# Fitting a nanobody to a DUF7907 domain

How does a binder grip a surface with little charge to pair with? This site, on a DUF7907 domain-containing protein from Sordariales fungi, offered mostly small residues, prolines, a few aromatic rings and neutral polar groups. The binder was a 115-residue nanobody. All structures and binding outcomes here came from computation, not from measurement.

Target sequence: MRLFLLLTATCDLALAGSSCVPTTSGSYGFRLVVNVTDPSRDLSPSINNLYLNLAHIGPAQNRAIAGPTPGPIFYQNGTSSMSGLSFTTLLTDGGTPPFPEGLTYAQERTDAKGSGIYVSAGSGAQAVKLTRLSNPYSYLTILSEVIGSSFIGCNSTIPYYGEERQFQVINWVTTTRNATGTHLVIPEGCVPLNLVPECAVLEALPPDAKSSHEWAQEVRCYEDVKGVSGWGTVGY

Starting nanobody: QVQLVESGGGLVQAGGSLRLSCAASGFTVSDYFMYWYRQAPGKEREWVAAIYPGDDRTEYADSVKGRFTISRDNAKNTVYLQMNSLKPEDTAVYYCYVVLEYRYWGQGTQVTVSA

Folding the sequences together gives this model.
């Protein structure tokens, strides 16, 4: 038997735990990537490892969708108007000249499939941030008054595009309370997911930008999200 | 508290004109994109017009372009929609809209265009 097999199995035997840990770095900019958390519910075709991307629904108004091409570059904004973590927003730069577009959600419940996620001109929703978990699992959260929430992907139309075109929209659900307690219910035809940060370069702004990177925060992000396997089972 | 209050809706004959007003409070209208949307019975809300922060740049849906004009009065913190050459298909509830940390809607004002 050749010893060559031991030299080619860098993750399995000789370097278990160390070389299988996802490579992360610090960056001010990142793309958001869909990480399906319940594969048995995944959409067809799968949305796992797709980007959070934007479907235009009006000037400076975008619906969050899952898409195969790289999405917008976000930055986590630690606002100067707020004391700390609860008041972080998630922004991207849109338009010409660039202006801030913030991640937000519909206040009105869409009881069938949760709240829509939007990226639109404005300050963005408060308390939208990446977790500060050390390794390996940083992901986007929205801190709310209701304990327990999830992002979800759903097949849906978007009225702007008519009734025939299907999208994989990104929605958000929170727990509900009933006679049996507090429950996080994933709507039928939806899949729970995390939005995970893939490192990207936050480009300098032109002088006429309405955006500002002054309060952009450095975050931990993954250098290659598609190269990560075994989310939540990586050798720790 | 963010508030948007629309007014100026009503019944008008085809070919007529109306001016809608959106009085805003809790934020400065010149600092944000301001929008008009409308919703006809049994339809989804649709975008009508937008005005850019900081200047007078405007955009319109194709269905209203050349007939409708969005504007604002920064001293009154108010956004307007001038609607000319009205058609029966312009019949809808018209909403003022802004995105800050959340999506904020006014209560709407009914516009009815009779044939």
């Amino acid at each position: 038997m050749r010893l060559f097999l031991l030299l080619t199995a860098t993750c399995d035997l000789a370097l278990a735990g160390s070389s299988c840990v996802p490579t992360t770095s610090g960056s001010y900019g990142f793309r958001l990537v869909v990480n399906v958390t319940d594969p048995s519910r995944d959409l067809s075709p799968s949305i796992n490892n797709l980007y959070l991307n934007l479907a235009h629904i009006g000037p400076a108004q975008n619906r969050a969708i899952a898409g195969p091409t790289p999405g917008p570059i976000f930055y986590q904004n630690g606002t100067s108007s707020m004391s700390g973590l609860s008041f972080t927003t998630l922004l991207t730069d849109g338009g010409t000249p660039p202006f801030p577009e913030g991640l937000t959600y519909a206040q009105e419940r869409t009881d069938a499939k949760g709240s829509g996620i939007y990226v639109s001109a404005g300050s963005g929703a408060q308390a939208v941030k990446l977790t500060r978990l050390s390794n390996p699992y940083s992901y986007l959260t929205i801190l709310s008054e209701v304990i327990g929430s999830s992002f979800i992907g759903c097949n849906s139309t978007i009225p702007y595009y008519g009734e025939e075109r299907q999208f994989q929209v990104i929605n958000w659900v929170t727990t509900t309370r009933n006679a049996t307690g507090t429950h996080l219910v994933i709507p039928e035809g939806c899949v729970p997911l995390n939005l995970v940060p893939e490192c990207a370069v936050l480009e300098a702004l032109p002088p006429d930008a309405k955006s500002s990177h002054e309060w952009a925060q450095e975050v931990r992000c993954y250098e290659d999200v598609k190269g990560v396997s075994g989310w939540g089972t990586v050798g720790y | 508290q963010v508030q948007l209050v629309e007014s100026g809706g009503g019944l008008v004959q085809a070919g007529g004109s109306l001016r809608l007003s959106c009085a805003a409070s809790g934020f400065t209208v010149s600092d944000y994109f301001m929008y008009w949307y409308r919703q006809a019975p049994g339809k989804e809300r649709e975008w009508v017009a937008a005005i850019y922060p900081g200047d007078d740049r405007t955009e319109y849906a194709d269905s209203v372009k050349g007939r409708f004009t969005i504007s604002r009065d920064n001293a009154k913190n108010t956004v307007y929609l001038q609607m000319n050459s009205l058609k029966p298909e312009d019949t809808a509830v018209y909403y003022c809209y802004v995105v800050l940390e959340y999506r904020y809607w006014g209560q709407g004002t009914q516009v009815t265009v009779s044939a």

Numbering runs sequentially along each chain rather than following an antibody scheme. At the start, the nanobody's CDR1 and CDR2 loops gathered around the target's Pro59, while CDR3 lay along target residues 120 to 125.

## Ser for Val99, Gln for Glu101

With serine in place of Val99 and glutamine in place of Glu101, both in CDR3, the nanobody was predicted to bind far more readily. Valine had rested against target Ser120, whereas serine hydrogen-bonded to the backbone of target Ala121. Glutamine shed a charge and a bond to target Ser123, keeping backbone bonds to Thr104 and Ala125. Either substitution could have driven the gain, and this variant became the current lead.

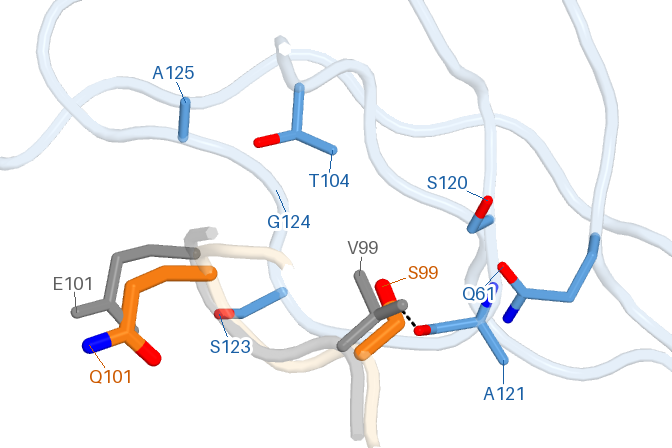
Ser99 and Gln101 near target Thr104, Ala121 and Ala125, with old side chains gray, new ones orange and target residues blue. These views use one predicted model apiece and draw its polar contacts as dashes; the text goes by what most predictions agree on, which may be fewer bonds.

## Asp for Pro53, Met for Leu100, Asp for Tyr102

Next came aspartate in place of CDR2's Pro53, methionine in place of Leu100 and aspartate in place of Tyr102. The predicted verdict: a large loss. Asp53 traded contact with target Phe99 for a salt bridge to Lys210, and Met100 gained backbone bonds. But Asp102 gave up tyrosine's packing against target Tyr105, Gln107 and Ala125, and binder Gln101 lost its bond to target Thr104. The new bonds apparently could not compensate.

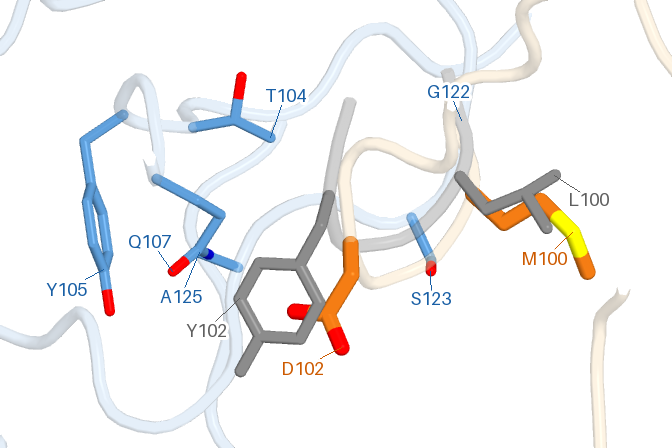
Met100 and Asp102 near target Tyr105, Gln107 and Ser123.

## Met for Phe33, Thr for Leu100, Ile for Gln101

As a result of methionine in place of Phe33, threonine in place of Leu100 and isoleucine in place of Gln101, predicted affinity fell sharply. No reliable complex emerged. Phe33, in CDR1, had nestled against target Ala60, Phe99 and Ala121, a nonpolar patch that may prefer a flat ring to a flexible chain.

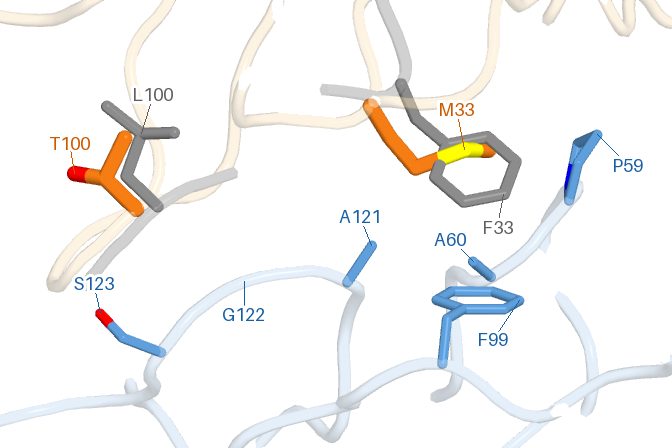
Met33 and Thr100 near target Ala60, Phe99 and Ala121.

## Trp for Tyr52

Carrying tryptophan in place of Tyr52 in CDR2, the nanobody was predicted to bind worse than the current lead. The larger ring settled against target Pro59, which tyrosine had only grazed, so the contacts did not explain the decline.

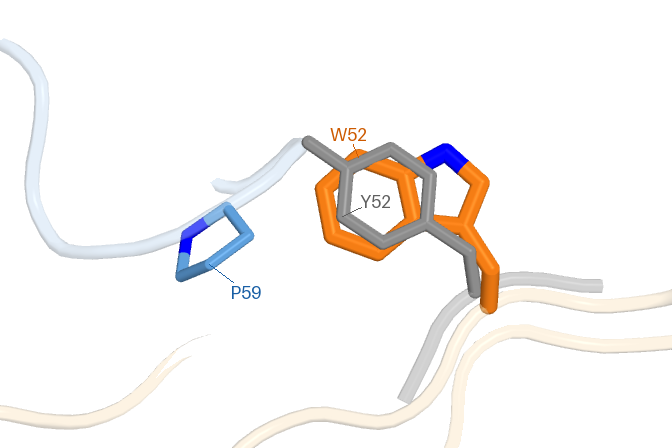
Trp52 beside target Pro59.

## Gly for Tyr35

When it came to glycine in place of Tyr35 in CDR1, modelled binding got much worse, and the pose became uncertain. Tyrosine had both touched and hydrogen-bonded to target Pro59 and Gln61. Glycine has no side chain for either job.

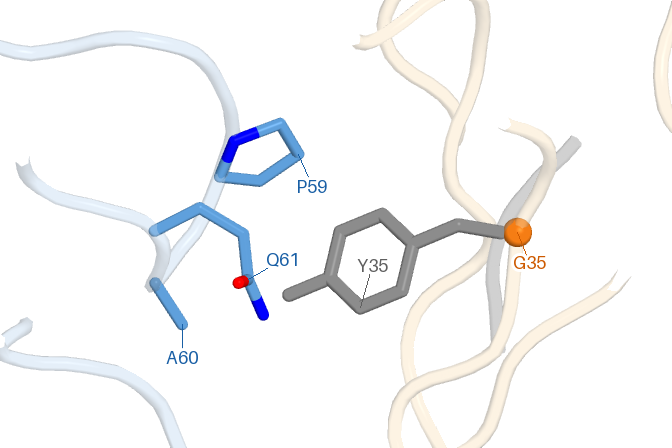
Gly35 near target Pro59, Ala60 and Gln61.

## Phe for Tyr52, Asn for Ser99, Leu for Tyr102

With phenylalanine in place of Tyr52, asparagine in place of Ser99 and leucine in place of Tyr102, the nanobody badly underperformed the current lead in the predictions. Phe52 leaned on target Pro59, and Asn99 bonded to the backbone of target Ser120 and Ala121. Leu102 lost touch with target Ala125, but that hardly accounted for so large a drop.

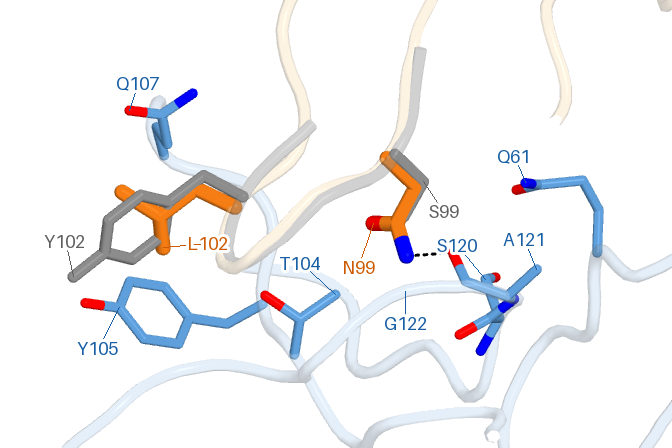
Asn99 and Leu102 near target Tyr105, Gln107, Ser120 and Ala121.

## Pro for Ser99

Given proline in place of Ser99, the nanobody was expected to bind less readily. Proline touched target Ala121 but lost serine's hydrogen bond to it. That loss, or a stiffer CDR3, probably cost more than the packing returned.

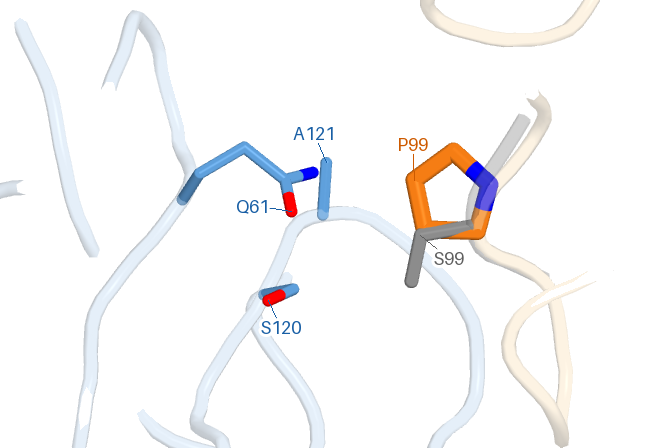
Pro99 near target Ser120 and Ala121.

## Tyr for Phe33, Trp for Tyr52, Val for Arg57

This variant had tyrosine in place of Phe33, tryptophan in place of Tyr52 and valine in place of CDR2's Arg57. The computed verdict: a heavy loss, without a dependable pose. Trp52 had already been unfavorable alone, and Tyr33 may have pushed a hydroxyl into the nonpolar patch around target Phe99.

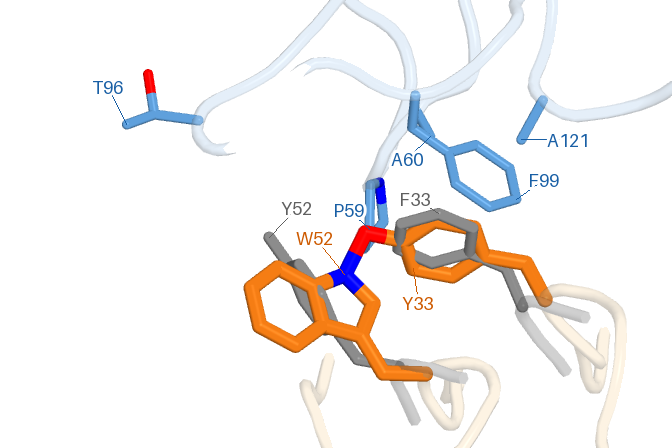
Tyr33 and Trp52 near target Pro59, Ala60 and Phe99.

## Lys for Arg57, Ile for Glu59

Following lysine in place of Arg57 and isoleucine in place of Glu59, both in CDR2, much predicted affinity was lost. The arginine had brushed target Thr96, and the glutamate had lain against target Pro59. With no trustworthy pose, the cause stayed unclear, although keeping the positive charge was not enough.

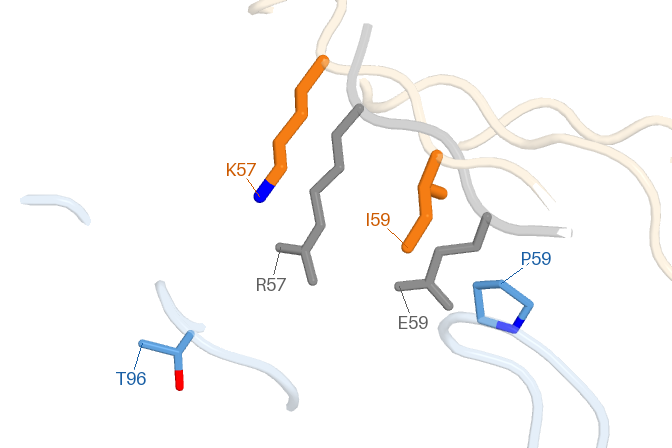
Lys57 and Ile59 near target Pro59 and Thr96.

## Asp for Arg57

Bearing aspartate in place of Arg57, the nanobody was modelled as binding far worse than the current lead. Aspartate made no lasting contact, but arginine's touch on target Thr96 had been faint anyway. Reversed charge or shorter reach may have mattered, though the contacts left this open.

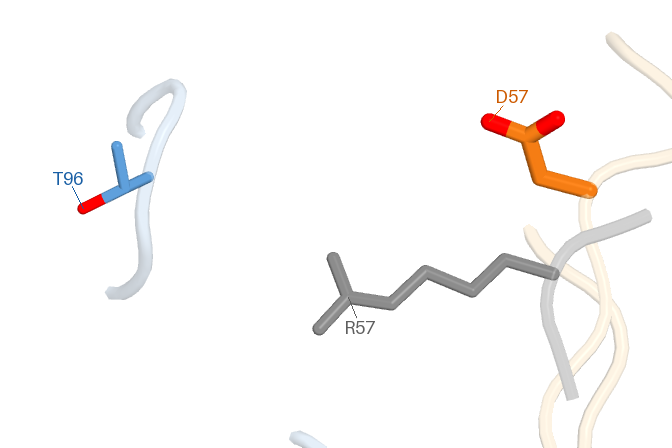
Asp57 near target Thr96.

## Pro for Ala50, Gln for Arg103

As for proline in place of Ala50 and glutamine in place of Arg103, predicted binding worsened greatly, and no clear pose formed. Ala50 in CDR2 had met target Pro59, and Arg103 in CDR3 had met target Tyr118. Proline may have distorted the nanobody's strand, but the effects could not be separated.

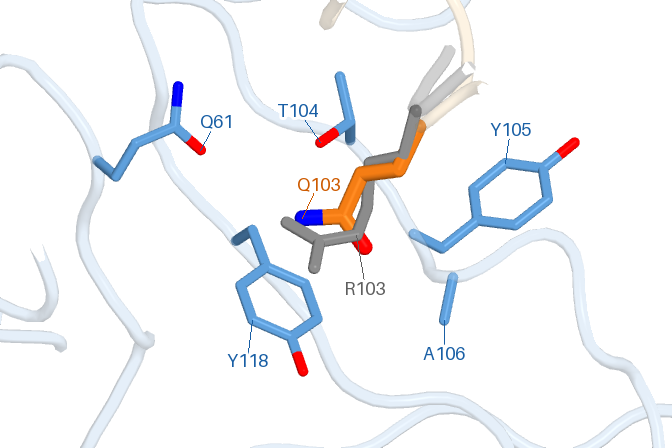
Gln103 near target Thr104 and Tyr118.

## Ser for Tyr35

Assessed with serine in place of Tyr35, the nanobody fell far short of the current lead in predicted binding. Its placement was again unreliable. Serine kept a hydroxyl but presumably lacked the reach and ring needed to engage target Pro59 and Gln61.

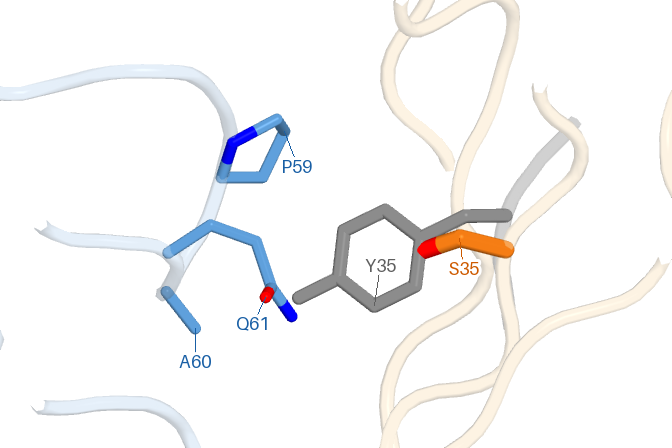
Ser35 near target Pro59 and Gln61.

## Asn for Tyr32, Asn for Gln101, His for Tyr102

With asparagine in place of Tyr32, asparagine in place of Gln101 and histidine in place of Tyr102, the nanobody was predicted to bind much more readily. Position 32, in CDR1, stayed clear of the target, and Asn101 preserved glutamine's backbone bonds. His102 gave up contact with target Tyr105 and Ala125 but hydrogen-bonded to Gln107, a natural partner for its polar ring. Binder Leu100 also gained a backbone bond to target Gly124. No substitution could be credited alone, and all were carried into the new lead.

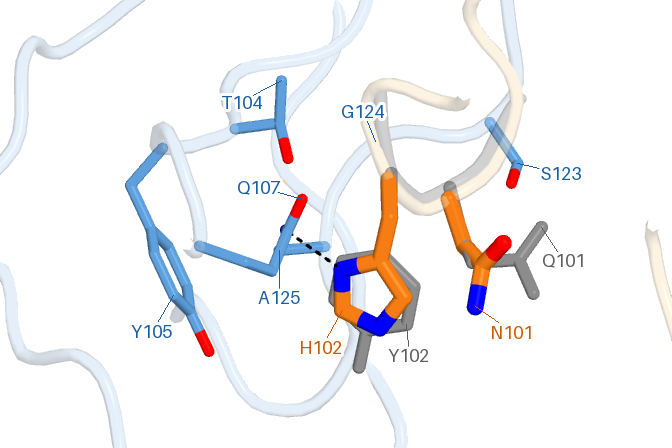
Asn101 and His102 near target Thr104, Gln107 and Ala125.

## Ser for Tyr35, Met for Tyr52, Phe for Arg103

Then came serine in place of Tyr35, methionine in place of Tyr52 and phenylalanine in place of Arg103. The modelled verdict: a steep loss, with no convincing complex. Ser35 had done similar damage alone, so losing tyrosine's hold on target Pro59 and Gln61 was a plausible cause.

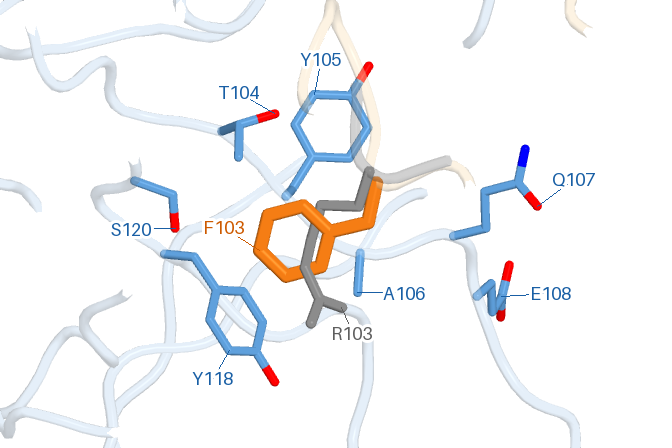
Phe103 near target Thr104, Ala106 and Tyr118.

## Tyr for Phe33, Phe for Tyr35, Asn for Tyr97

As a result of tyrosine in place of Phe33, phenylalanine in place of Tyr35 and asparagine in place of CDR3's Tyr97, predicted affinity dropped heavily. The pose was unresolved. Both tyrosines had hydrogen-bonded to target Gln61, so removing their hydroxyls together may have undone that anchor.

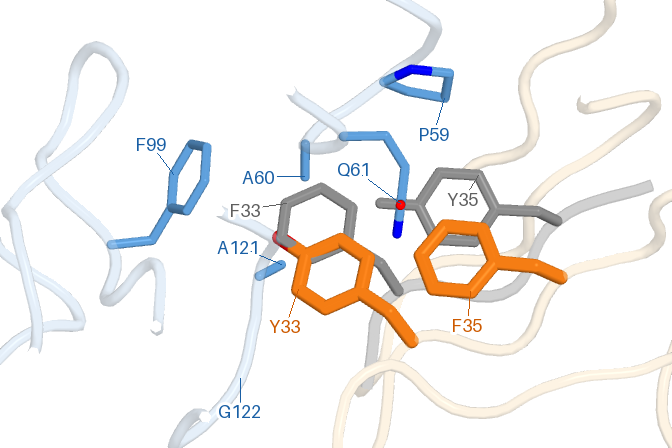
Tyr33 and Phe35 near target Pro59, Gln61 and Phe99.

## Phe for Arg103

Carrying only phenylalanine in place of Arg103, the nanobody was predicted to bind better than the current lead, which it replaced. The ring kept arginine's contacts with target Thr104 and Tyr118 and added Ala106, suggesting that this uncharged patch suited a nonpolar surface. The residue's backbone now bonded to target Gln107, and binder Ser99 to target Gln61. The earlier loss involving Phe103 therefore probably came from its companion substitutions.

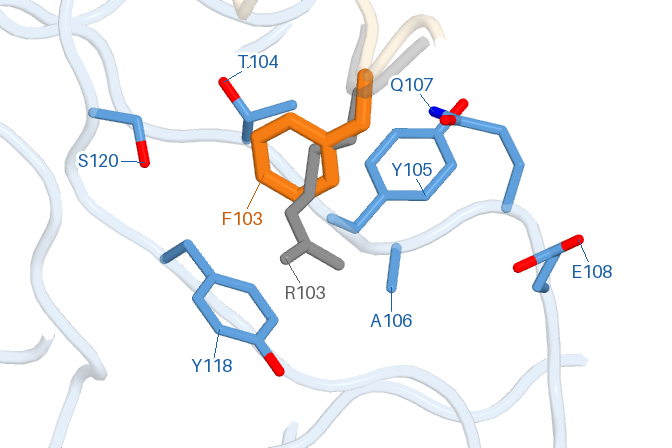
Phe103 beside target Thr104, Ala106, Gln107 and Tyr118.

## Ser for Tyr35, Phe for Tyr52, Gly for Ser99

When it came to serine in place of Tyr35, phenylalanine in place of Tyr52 and glycine in place of Ser99, computed binding got far worse, leaving no credible pose. Besides repeating the costly Ser35, this removed the position 99 hydroxyl near target Gln61 and Ala121.

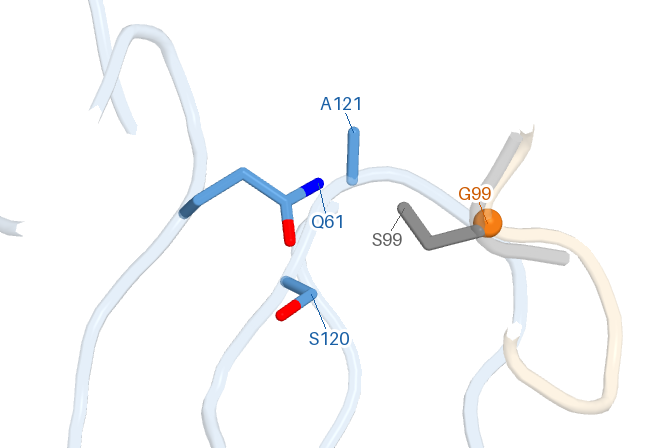
Gly99 near target Gln61, Ser120 and Ala121, with the variant laid onto the earlier design's pose.

## What this target wants from a binder

The best design carried Asn32, Ser99, Asn101, His102 and Phe103. It was predicted to bind far better than the starting nanobody, with a confidently modelled interface.

Final nanobody: QVQLVESGGGLVQAGGSLRLSCAASGFTVSDNFMYWYRQAPGKEREWVAAIYPGDDRTEYADSVKGRFTISRDNAKNTVYLQMNSLKPEDTAVYYCYVSLNHFYWGQGTQVTVSA

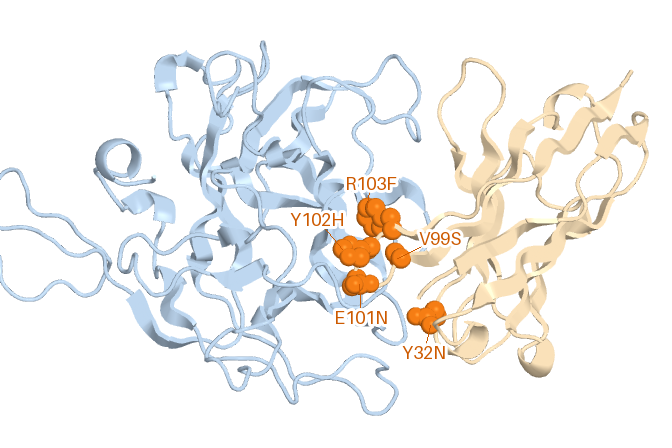
The whole final complex, with the target pale blue, the nanobody pale orange and side chains that differ from the start as orange spheres.

The predictions favored aromatic rings paired with well-placed neutral hydrogen bonds. Binder Tyr35, Tyr97 and Ser99 converged on target Gln61, while binder Trp47, Ala50, Tyr52 and Glu59 surrounded target Pro59. Binder Phe33 covered the nonpolar patch at target Phe99. In CDR3, the predictions preferred a small polar side chain at 99 and phenylalanine at 103, with histidine at 102 supported only in combination.

They disfavored shrinking Tyr35, enlarging Tyr52 to tryptophan, and putting aspartate at 57 or proline at 99. Additional contacts alone did not reliably improve predicted binding.